The target is the N-acetyltransferase ats1 from Legionella (the sequence may be one domain of it), and the binder is a 77-residue miniprotein.

Target sequence: MQKFVRAATVEDLDFIYSSLQEDLKEQGVLHRFSYSKEDFRKAIFCDNPLAFFLILIMNEQRAGFVNYTMDNRNFTVNFPSKNLYINDLYVKKSYRRMKGATLLMEKIKEIAIKNSCGRIEGFVLADNTVSLAFYQKYMRAKIISDGLHYMRLEVNPSSNAPT

Starting binder sequence: MELESDFYDPNNPDDDNILGRLIFDLDTDELYVYDGDEEVDVEEYYDEVEERRESDPENSEVLSKMLRAILYYFLFA

The two are predicted to dock like this:
């Protein structure tokens, strides 16, 4: 079976747009998905993308993706290193159980190194022991626990989009 | 070595009322899923729970956590 990972191009737009909706539906949160394909295209396939996508290819078919960003968070203590943050990871049902996410993460590591990222980060639900096992075993990732709380203030200058 | 994750009905949180039990084998990367005391097929169980989540709002959050754990097995294994 042929499988590899490549950067997304605008020709992948339909696949990504539909697959994000499949992923959100599977997670039970599709109702939070409200932007058009054209808005997505403009945000991702432009000179300064809001996020980046890698495409998993299996037997010449689009099988999944990983979505990531890069940033300079904690600049004071991390300079000159950057941070790569993983937003979404998805493999279509018919391509599961073929180590697709491992291949996507191997490509993420290559990109992080190429872009001078000193770390790859993401959130994992604490109760998801299976995910934690895979990240620790295959990625050598460490759970960062130092008595911190994740704080969020919602900021919505145009709050009354009708639902 | 095996890791166990137990997912309880929030209204009946004891061992006799487990919604699902996941056993992940760290040596083989295999996931075993139990509906009560009975081992069940992981892919069939996933689909059944996904459907149940839509009709069982009282357990929706715990069912979503269980589904997400199984999903990661599907993604990485």
């Amino acid at each position: 079976m042929q499988k590899f990972v490549r950067a997304a191009t605008v020709e992948d737009l339909d696949f990504i747009y539909s697959s994000l909706q499949e992923d959100l539906k599977e997670q039970g949160v599709l109702h939070r998905f409200s932007y058009s394909k054209e808005d997505f295209r403009k945000a991702i396939f432009c000179d300064n993308p809001l996020a980046f996508f890698l495409i998993l290819i299996m037997n010449e078919q689009r099988a999944g993706f990983v979505n990531y960003t890069m940033d300079n968070r904690n600049f004071t203590v991390n300079f000159p290193s950057k941070n790569l943050y993983i937003n979404d990871l998805y493999v279509k049902k018919s391509y599961r159980r073929m180590k697709g996410a491992t291949l996507l993460m191997e490509k993420i590591k290559e990109i992080a190194i190429k872009n001078s990222c000193g770390r790859i980060e993401g959130f994992v639900l604490a109760d998801n022991t299976v995910s934690l096992a895979f990240y620790q075993k295959y990625m050598r990732a460490k759970i960062i626990s130092d008595g911190l709380h994740y704080m969020r203030l919602e900021v919505n200058p145009s709050s009354n989009a009708p639902t | 070595m095996e890791l166990e994750s137990d997912f309880y009905d929030p209204n009946n949180p004891d061992d006799d009322n487990i919604l699902g039990r996941l056993i992940f084998d760290l040596d083989t990367d295999e996931l075993y899923v139990y509906d009560g005391d009975e081992e069940v097929d992981v892919e069939e169980y996933y689909d059944e729970v996904e459907e149940r989540r839509e009709s069982d709002p009282e357990n929706s959050e715990v069912l979503s956590k269980m589904l997400r754990a199984i999903l990661y097995y599907f993604l990485f294994a």

All structures and binding outcomes here are computational estimates based on predicted interfaces; nothing has been measured.

Trial 1. The baseline, meaning the best design so far, is the starting design. It receives three substitutions: I23V in strand 2, and R68T and F74M in helix 2. In the baseline, binder I23 has no lasting contact with the target. Binder R68 hydrogen-bonds to target Q27 and, through its backbone, to N128. Binder F74 lies against target R96 and R97, with a backbone pairing to R97. How does the triple variant compare?

Result: it is predicted to bind worse, so the baseline stays. M74 keeps the contacts of F74, and V23 touches nothing, as before. The visible loss is at T68, which drops both hydrogen bonds and only grazes N128. A short side chain cannot replace arginine's reach, which may explain the decline, though the three changes are not separated.

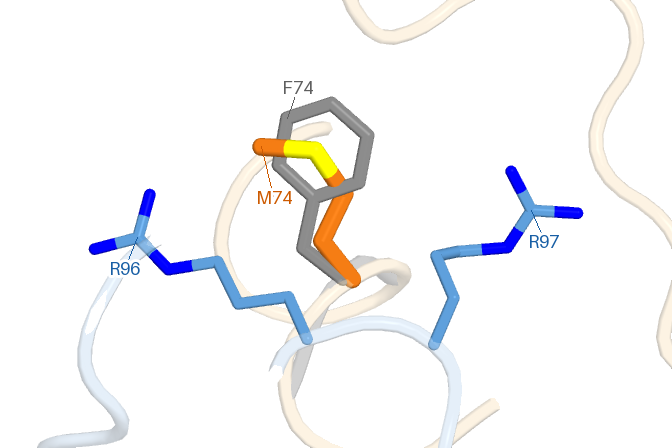
Close-up of F74M, with the old side chain in gray, the new one in orange and target residues R96 and R97 in blue. Throughout, dashed lines are the polar contacts of just the one model drawn; a bond that most other predictions lack is treated as absent in the text.

Trial 2. Two substitutions fall at or near strand 2: F24Y and L26R. Binder F24 sits on target V130, A133 and F134, a largely hydrophobic patch. Binder L26 uses its backbone to hydrogen-bond to target K137. What happens when one residue gains a hydroxyl and the other a positive charge?

Result: the pair is predicted to bind far worse, and the baseline is kept. The model no longer settles on a reliable placement, so no new contacts can be read. One plausible factor is R26, whose positive charge would arrive close to the like-charged K137, but F24Y may contribute too.

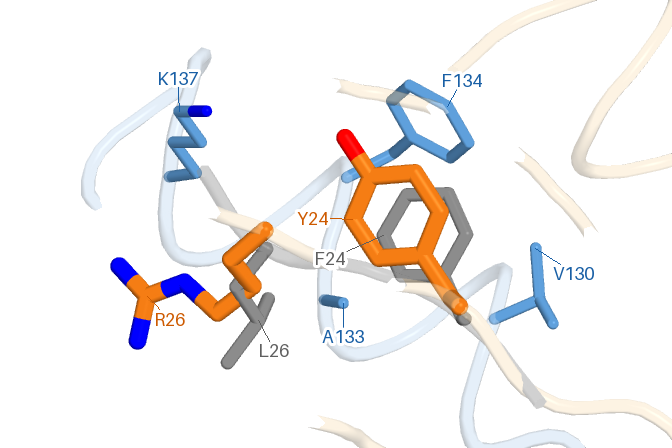
Close-up of F24Y and L26R, laid onto the earlier design's pose, with target residues V130, A133, F134 and K137.

Trial 3. Helix 2 takes L71F and F74R. Binder L71 makes only slight contact with target E26 and R96, while F74 covers R96 and R97. Does a larger ring at 71, with a charge at 74, help?

Result: this variant is predicted to bind far worse and is dropped. Again the predicted pose is too uncertain to give contacts. R74 would place a positive charge beside two target arginines, so repulsion is a likely contributor; the part played by F71 is unknown.

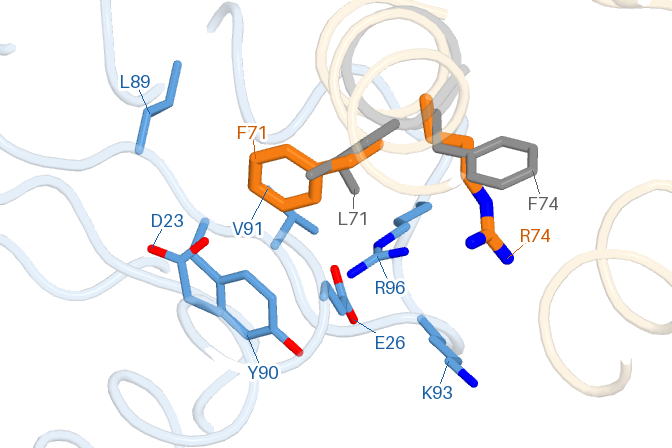
Close-up of L71F and F74R, with target residues D23, E26, L89, Y90, V91, K93 and R96.

Trial 4. Three substitutions are made together: F24M in strand 2, and L71Y and F74H in helix 2. The starting contacts are those already described: F24 on the V130, A133 and F134 patch, L71 lightly near E26 and R96, F74 on R96 and R97. Can the binder give up both phenylalanines?

Result: it is predicted to bind far worse, and the baseline does not change. No dependable interface is modelled. Two aromatic side chains that covered the target are gone at once, which may be too much to lose, but the trial cannot say which substitution matters most.

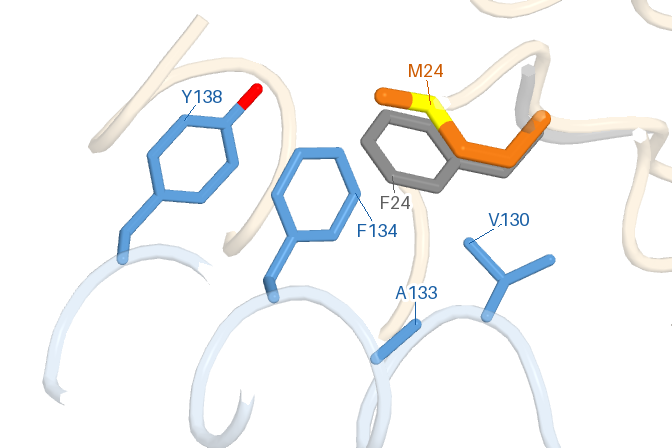
Close-up of F24M, with target residues V130, A133, F134 and Y138.

Trial 5. Helix 2 is changed at three places: K65S, L71R and F74L. Binder K65 forms a salt bridge with target D127. L71 still has its slight contact with E26 and R96, and F74 its place on R96 and R97. What does the new combination do?

Result: it is predicted to bind better, and S65, R71 and L74 enter the baseline. R71 now forms a salt bridge with target D23 and hydrogen-bonds to the backbone of L89, despite the like charge of R96 nearby. S65 trades its salt bridge for hydrogen bonds to N128, and L74 preserves the contacts of F74. The new charge pairing at 71 probably helps, but the gain belongs to the set.

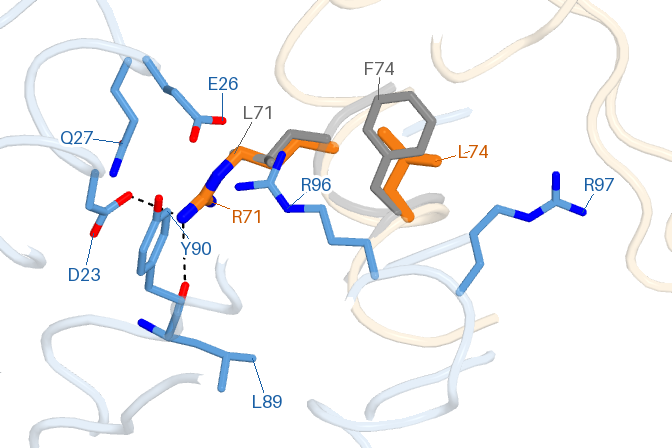
Close-up of L71R and F74L, with target residues D23, E26, Q27, L89, Y90, R96 and R97.

Trial 6. One substitution is tested alone: L75Q, near the end of helix 2. Binder L75 touches target V91 and R96 and pairs backbone to backbone with A101. Is a polar side chain tolerated here?

Result: L75Q is predicted to bind better, and Q75 joins the baseline. The contacts with V91, R96 and A101 all remain, and the glutamine side chain adds a hydrogen bond to the backbone of V91. Leucine cannot make that bond, which is the likely reason. Nearby, R71 also gains a salt bridge with E26.

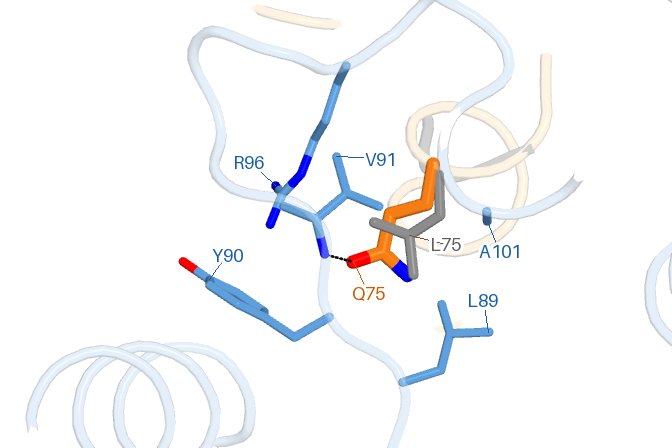
Close-up of L75Q, with target residues L89, Y90, V91, R96 and A101.

Trial 7. The substitutions are Y72L in helix 2 and A77V at the binder's last residue. Binder Y72 touches target F134, Y135, Y138 and M139. A77 contributes only backbone pairing with M98 and K99. How do a smaller side chain at 72 and a larger one at 77 balance out?

Result: the pair is predicted to bind better, so L72 and V77 are carried forward. L72 keeps F134 and Y135 but gives up Y138 and M139. V77 retains its backbone pairing and adds contact with R97 and Y138. The extra hydrophobic surface at 77 may account for the gain, though the two substitutions were not tested apart.

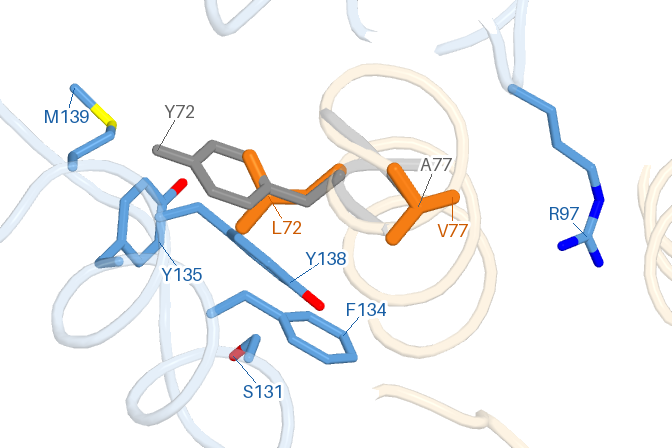
Close-up of Y72L and A77V, with target residues R97, S131, F134, Y135, Y138 and M139.

Trial 8. F24E in strand 2 is combined with Y46H in helix 1. Binder F24 now covers target V130, F134, K137 and Y138. Binder Y46 hydrogen-bonds to E26 and touches K93. Could a negative charge at 24 make use of nearby K137?

Result: the variant is predicted to bind far worse, and the baseline holds. E24 finds no lasting contact, not even with K137, and H46 merely brushes E26, K93 and R96. Binder L3 and S5 also lose contacts with T129 and N128. A charged side chain suits a hydrophobic patch poorly, which probably contributes alongside the loss at 46.

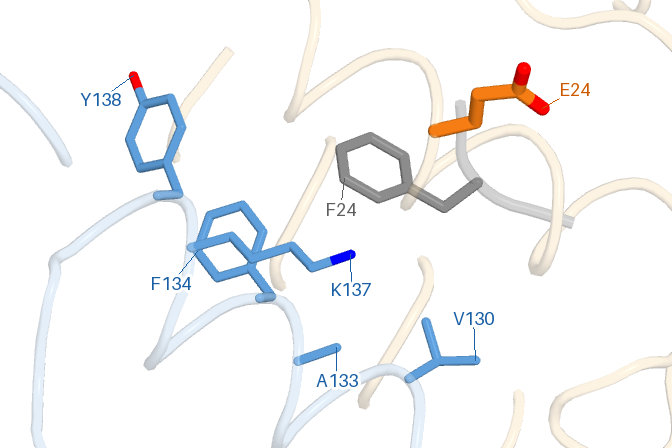
Close-up of F24E, with target residues V130, A133, F134, K137 and Y138.

Trial 9. L3V in strand 1 is paired with L26E. Binder L3 rests on target T129, and L26 makes its backbone hydrogen bond to K137. Do these positions depend on their leucines?

Result: binding is predicted to be about the same, and the baseline is retained. V3 touches T129, V130 and A133, while E26 on the binder keeps the backbone bond to K137. Since that bond does not come from the side chain, it can plausibly survive the change.

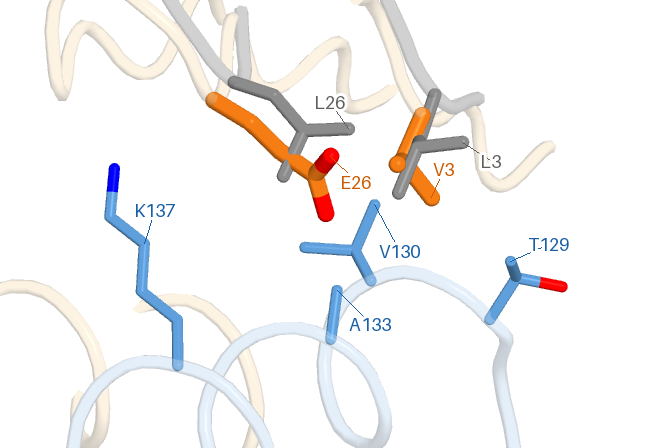
Close-up of L3V and L26E, with target residues T129, V130, A133 and K137.

Trial 10. Three substitutions arrive together: E50K in helix 1, and R68T and L74M in helix 2. Binder E50 forms a salt bridge with target K93 while sitting close to the like-charged E26. R68 now touches L125, and L74 covers R96 and R97. Is reversing the charge at 50 worthwhile?

Result: the triple variant is predicted to bind far worse and is not adopted. K50 has little contact with E26 and no longer pairs with K93, whose charge it now shares; that is a likely cost. T68 shifts to A126, and M74 keeps every contact of L74, so the contacts at 74 explain nothing.

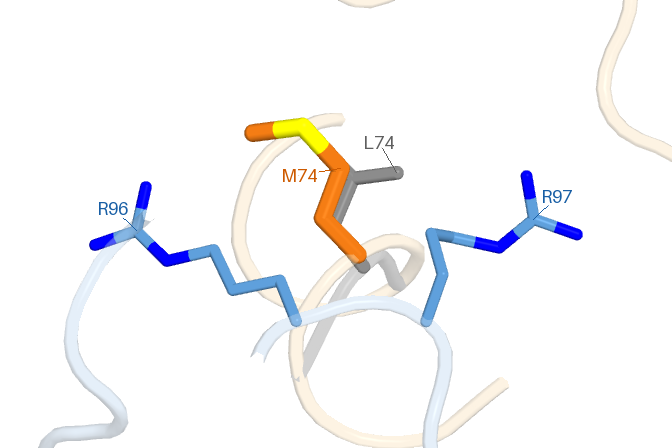
Close-up of L74M, with target residues R96 and R97.

Trial 11. E50K appears again, now with L67F and R68Y in helix 2. Binder E50 and R68 have the contacts just described, and L67 only skims target E26. Can two aromatic side chains improve this edge?

Result: the combination is predicted to bind worse, leaving the baseline in place. F67 gains contact with E26 and Q27, and Y68 adds a hydrogen bond to Q27. K50 touches E26 but again lacks the salt bridge with K93, a loss that may outweigh the new contacts.

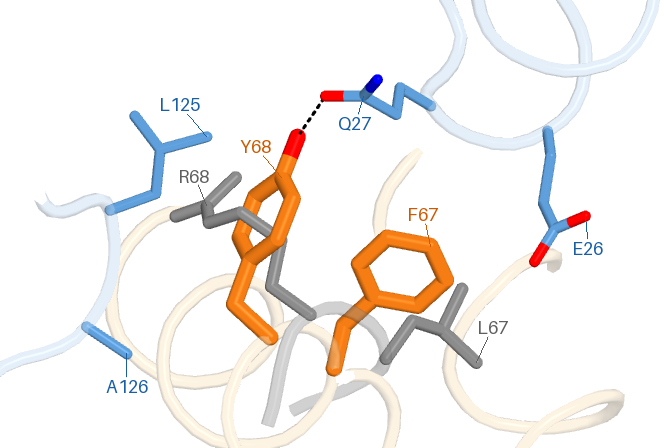
Close-up of L67F and R68Y, with target residues E26, Q27, L125 and A126.

Trial 12. L3V returns, joined by Y46F in helix 1. Binder L3 touches target T129; Y46 hydrogen-bonds to E26 and touches K93. What is the tyrosine hydroxyl worth?

Result: the outcome is predicted to be about the same, so the baseline remains. F46 loses the hydrogen bond but still lies against E26 and K93, and V3 touches T129 and V130. The retained aromatic ring may be enough here.

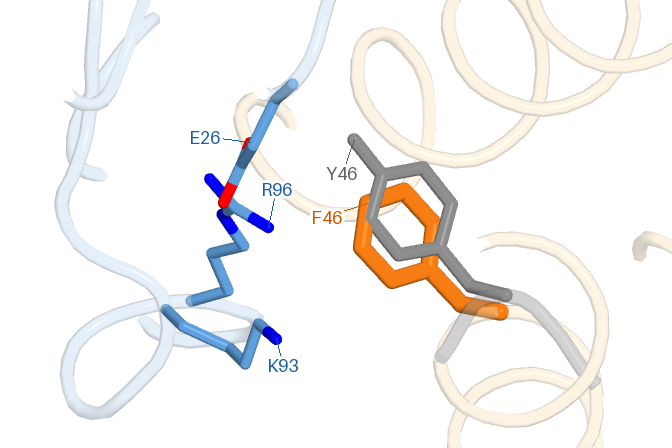
Close-up of Y46F, with target residues E26, K93 and R96.

Trial 13. Q75G is tested alone. Binder Q75 hydrogen-bonds through its side chain to the backbone of target V91, touches V91 and R96, and pairs backbone to backbone with A101. How much of this needs a side chain?

Result: Q75G is predicted to bind worse, and Q75 stays. G75 still pairs with the backbone of G100 and A101, but every contact with V91 and R96 disappears. Losing the side chain is the likely cause.

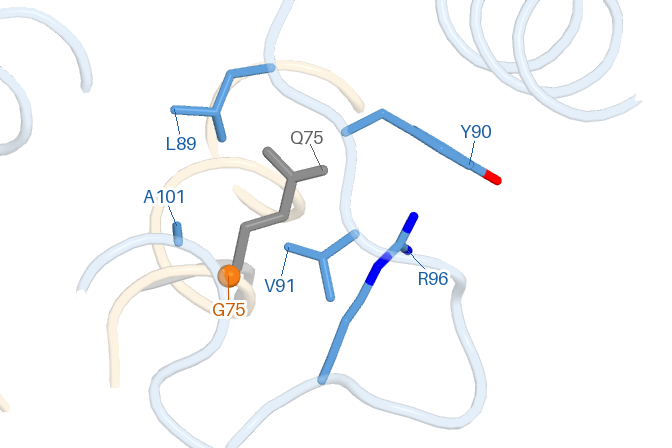
Close-up of Q75G, with target residues L89, Y90, V91, R96 and A101.

Trial 14. L67I is a single substitution in helix 2, where binder L67 only skims target E26. Does the shape of this side chain matter?

Result: binding is predicted to be about the same, with no change to the baseline. I67 skims E26 just as leucine did, fitting a position at the margin of the interface.

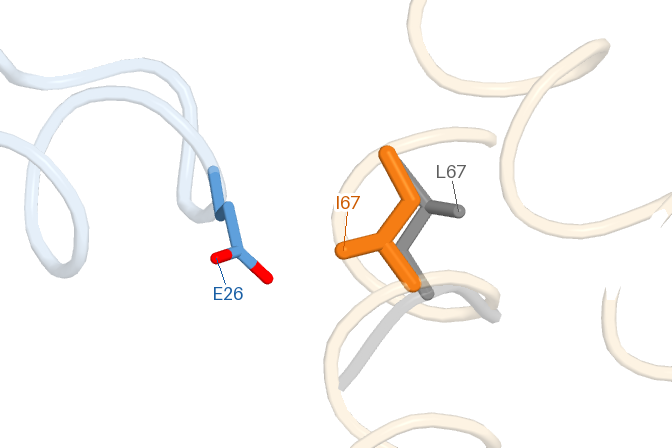
Close-up of L67I, with target residue E26.

Trial 15. R68G, also alone, removes a long charged side chain that touches target L125. Is binder R68 still needed?

Result: the prediction is about the same, and the baseline is kept. G68 has no lasting contact with the target. The arginine apparently contributes little in this context.

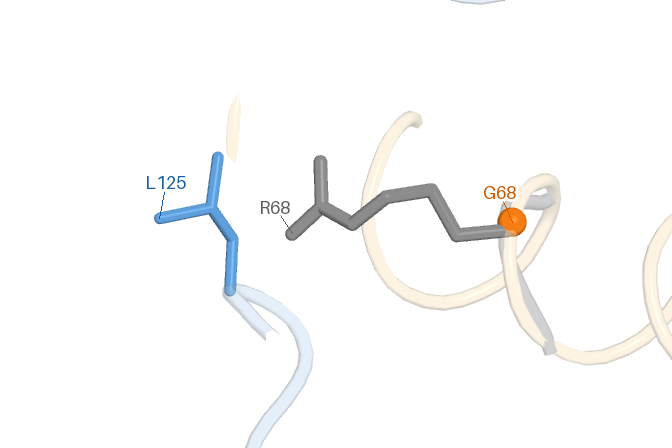
Close-up of R68G, with target residue L125.

Trial 16. The substitutions are L22V in strand 2, R53Y in helix 1 and Q75I in helix 2. Binder L22 touches target V130. R53 hydrogen-bonds through its side chain to the backbone of K25, E26 and Q27. Q75 has the contacts seen in trial 13. Can hydrophobic and aromatic contact replace these hydrogen bonds?

Result: the variant is predicted to bind worse, and the baseline stands. V22 still touches V130. Y53 touches Q27 and G28 without the former hydrogen bonds, and I75 gains L89 but loses its side-chain bond to V91. The lost polar interactions may explain the result, with blame undivided.

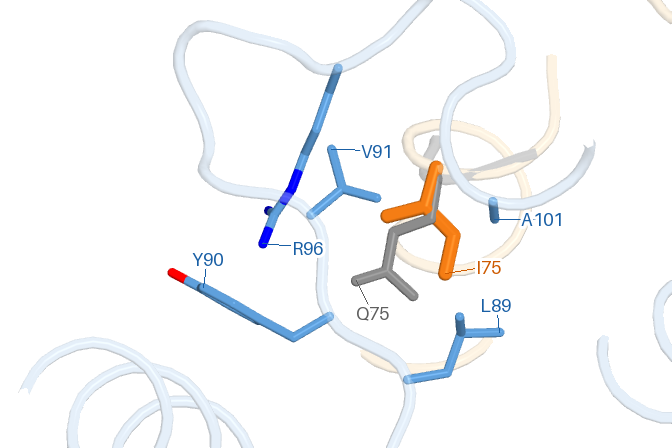
Close-up of Q75I, with target residues L89, Y90, V91, R96 and A101.

The best design is therefore the one from trial 7, carrying K65S, L71R, Y72L, F74L, L75Q and A77V. It is predicted to bind far better than the starting design.

Final binder sequence: MELESDFYDPNNPDDDNILGRLIFDLDTDELYVYDGDEEVDVEEYYDEVEERRESDPENSEVLSSMLRAIRLYLQFV

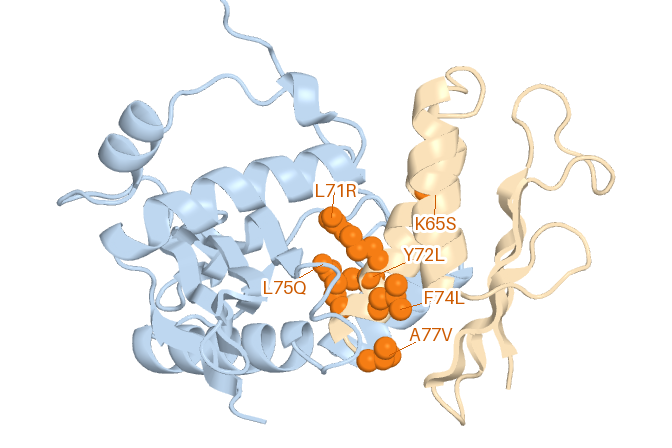
The whole final complex, with the target in pale blue, the binder in pale orange and the side chains that differ from the start as orange spheres.

What does this target want from a binder? The clearest evidence is at binder position 75, where single substitutions favor glutamine over both leucine and glycine: the predictions reward a side chain that can hydrogen-bond to the backbone of target V91.

At position 24, phenylalanine on the patch around target V130 and F134 is favored. Tyrosine, methionine and glutamate all accompany large predicted losses, though always with other substitutions. At 74, leucine belongs to an improved set, while arginine and histidine appear in much weaker ones. Methionine also falls in losing sets, for reasons its contacts do not show.

Charge should match its surroundings. Arginine at 71 can pair with target D23 and E26, and glutamate at 50 with K93; both lysine variants at 50 do worse, again in combinations. Valine at 77 comes with a gain shared with Y72L.

Other positions look forgiving. In the final design, R68 can become glycine and L67 isoleucine with little predicted change, and L3V is tolerated in both its pairings. The predictions therefore favor keeping the hydrophobic contact at 24, the hydrogen bond from 75 and the matched charges at 50 and 71, and avoiding charge on the hydrophobic patch or positive charge beside target R96 and R97 unless, as at 71, an acidic partner is within reach.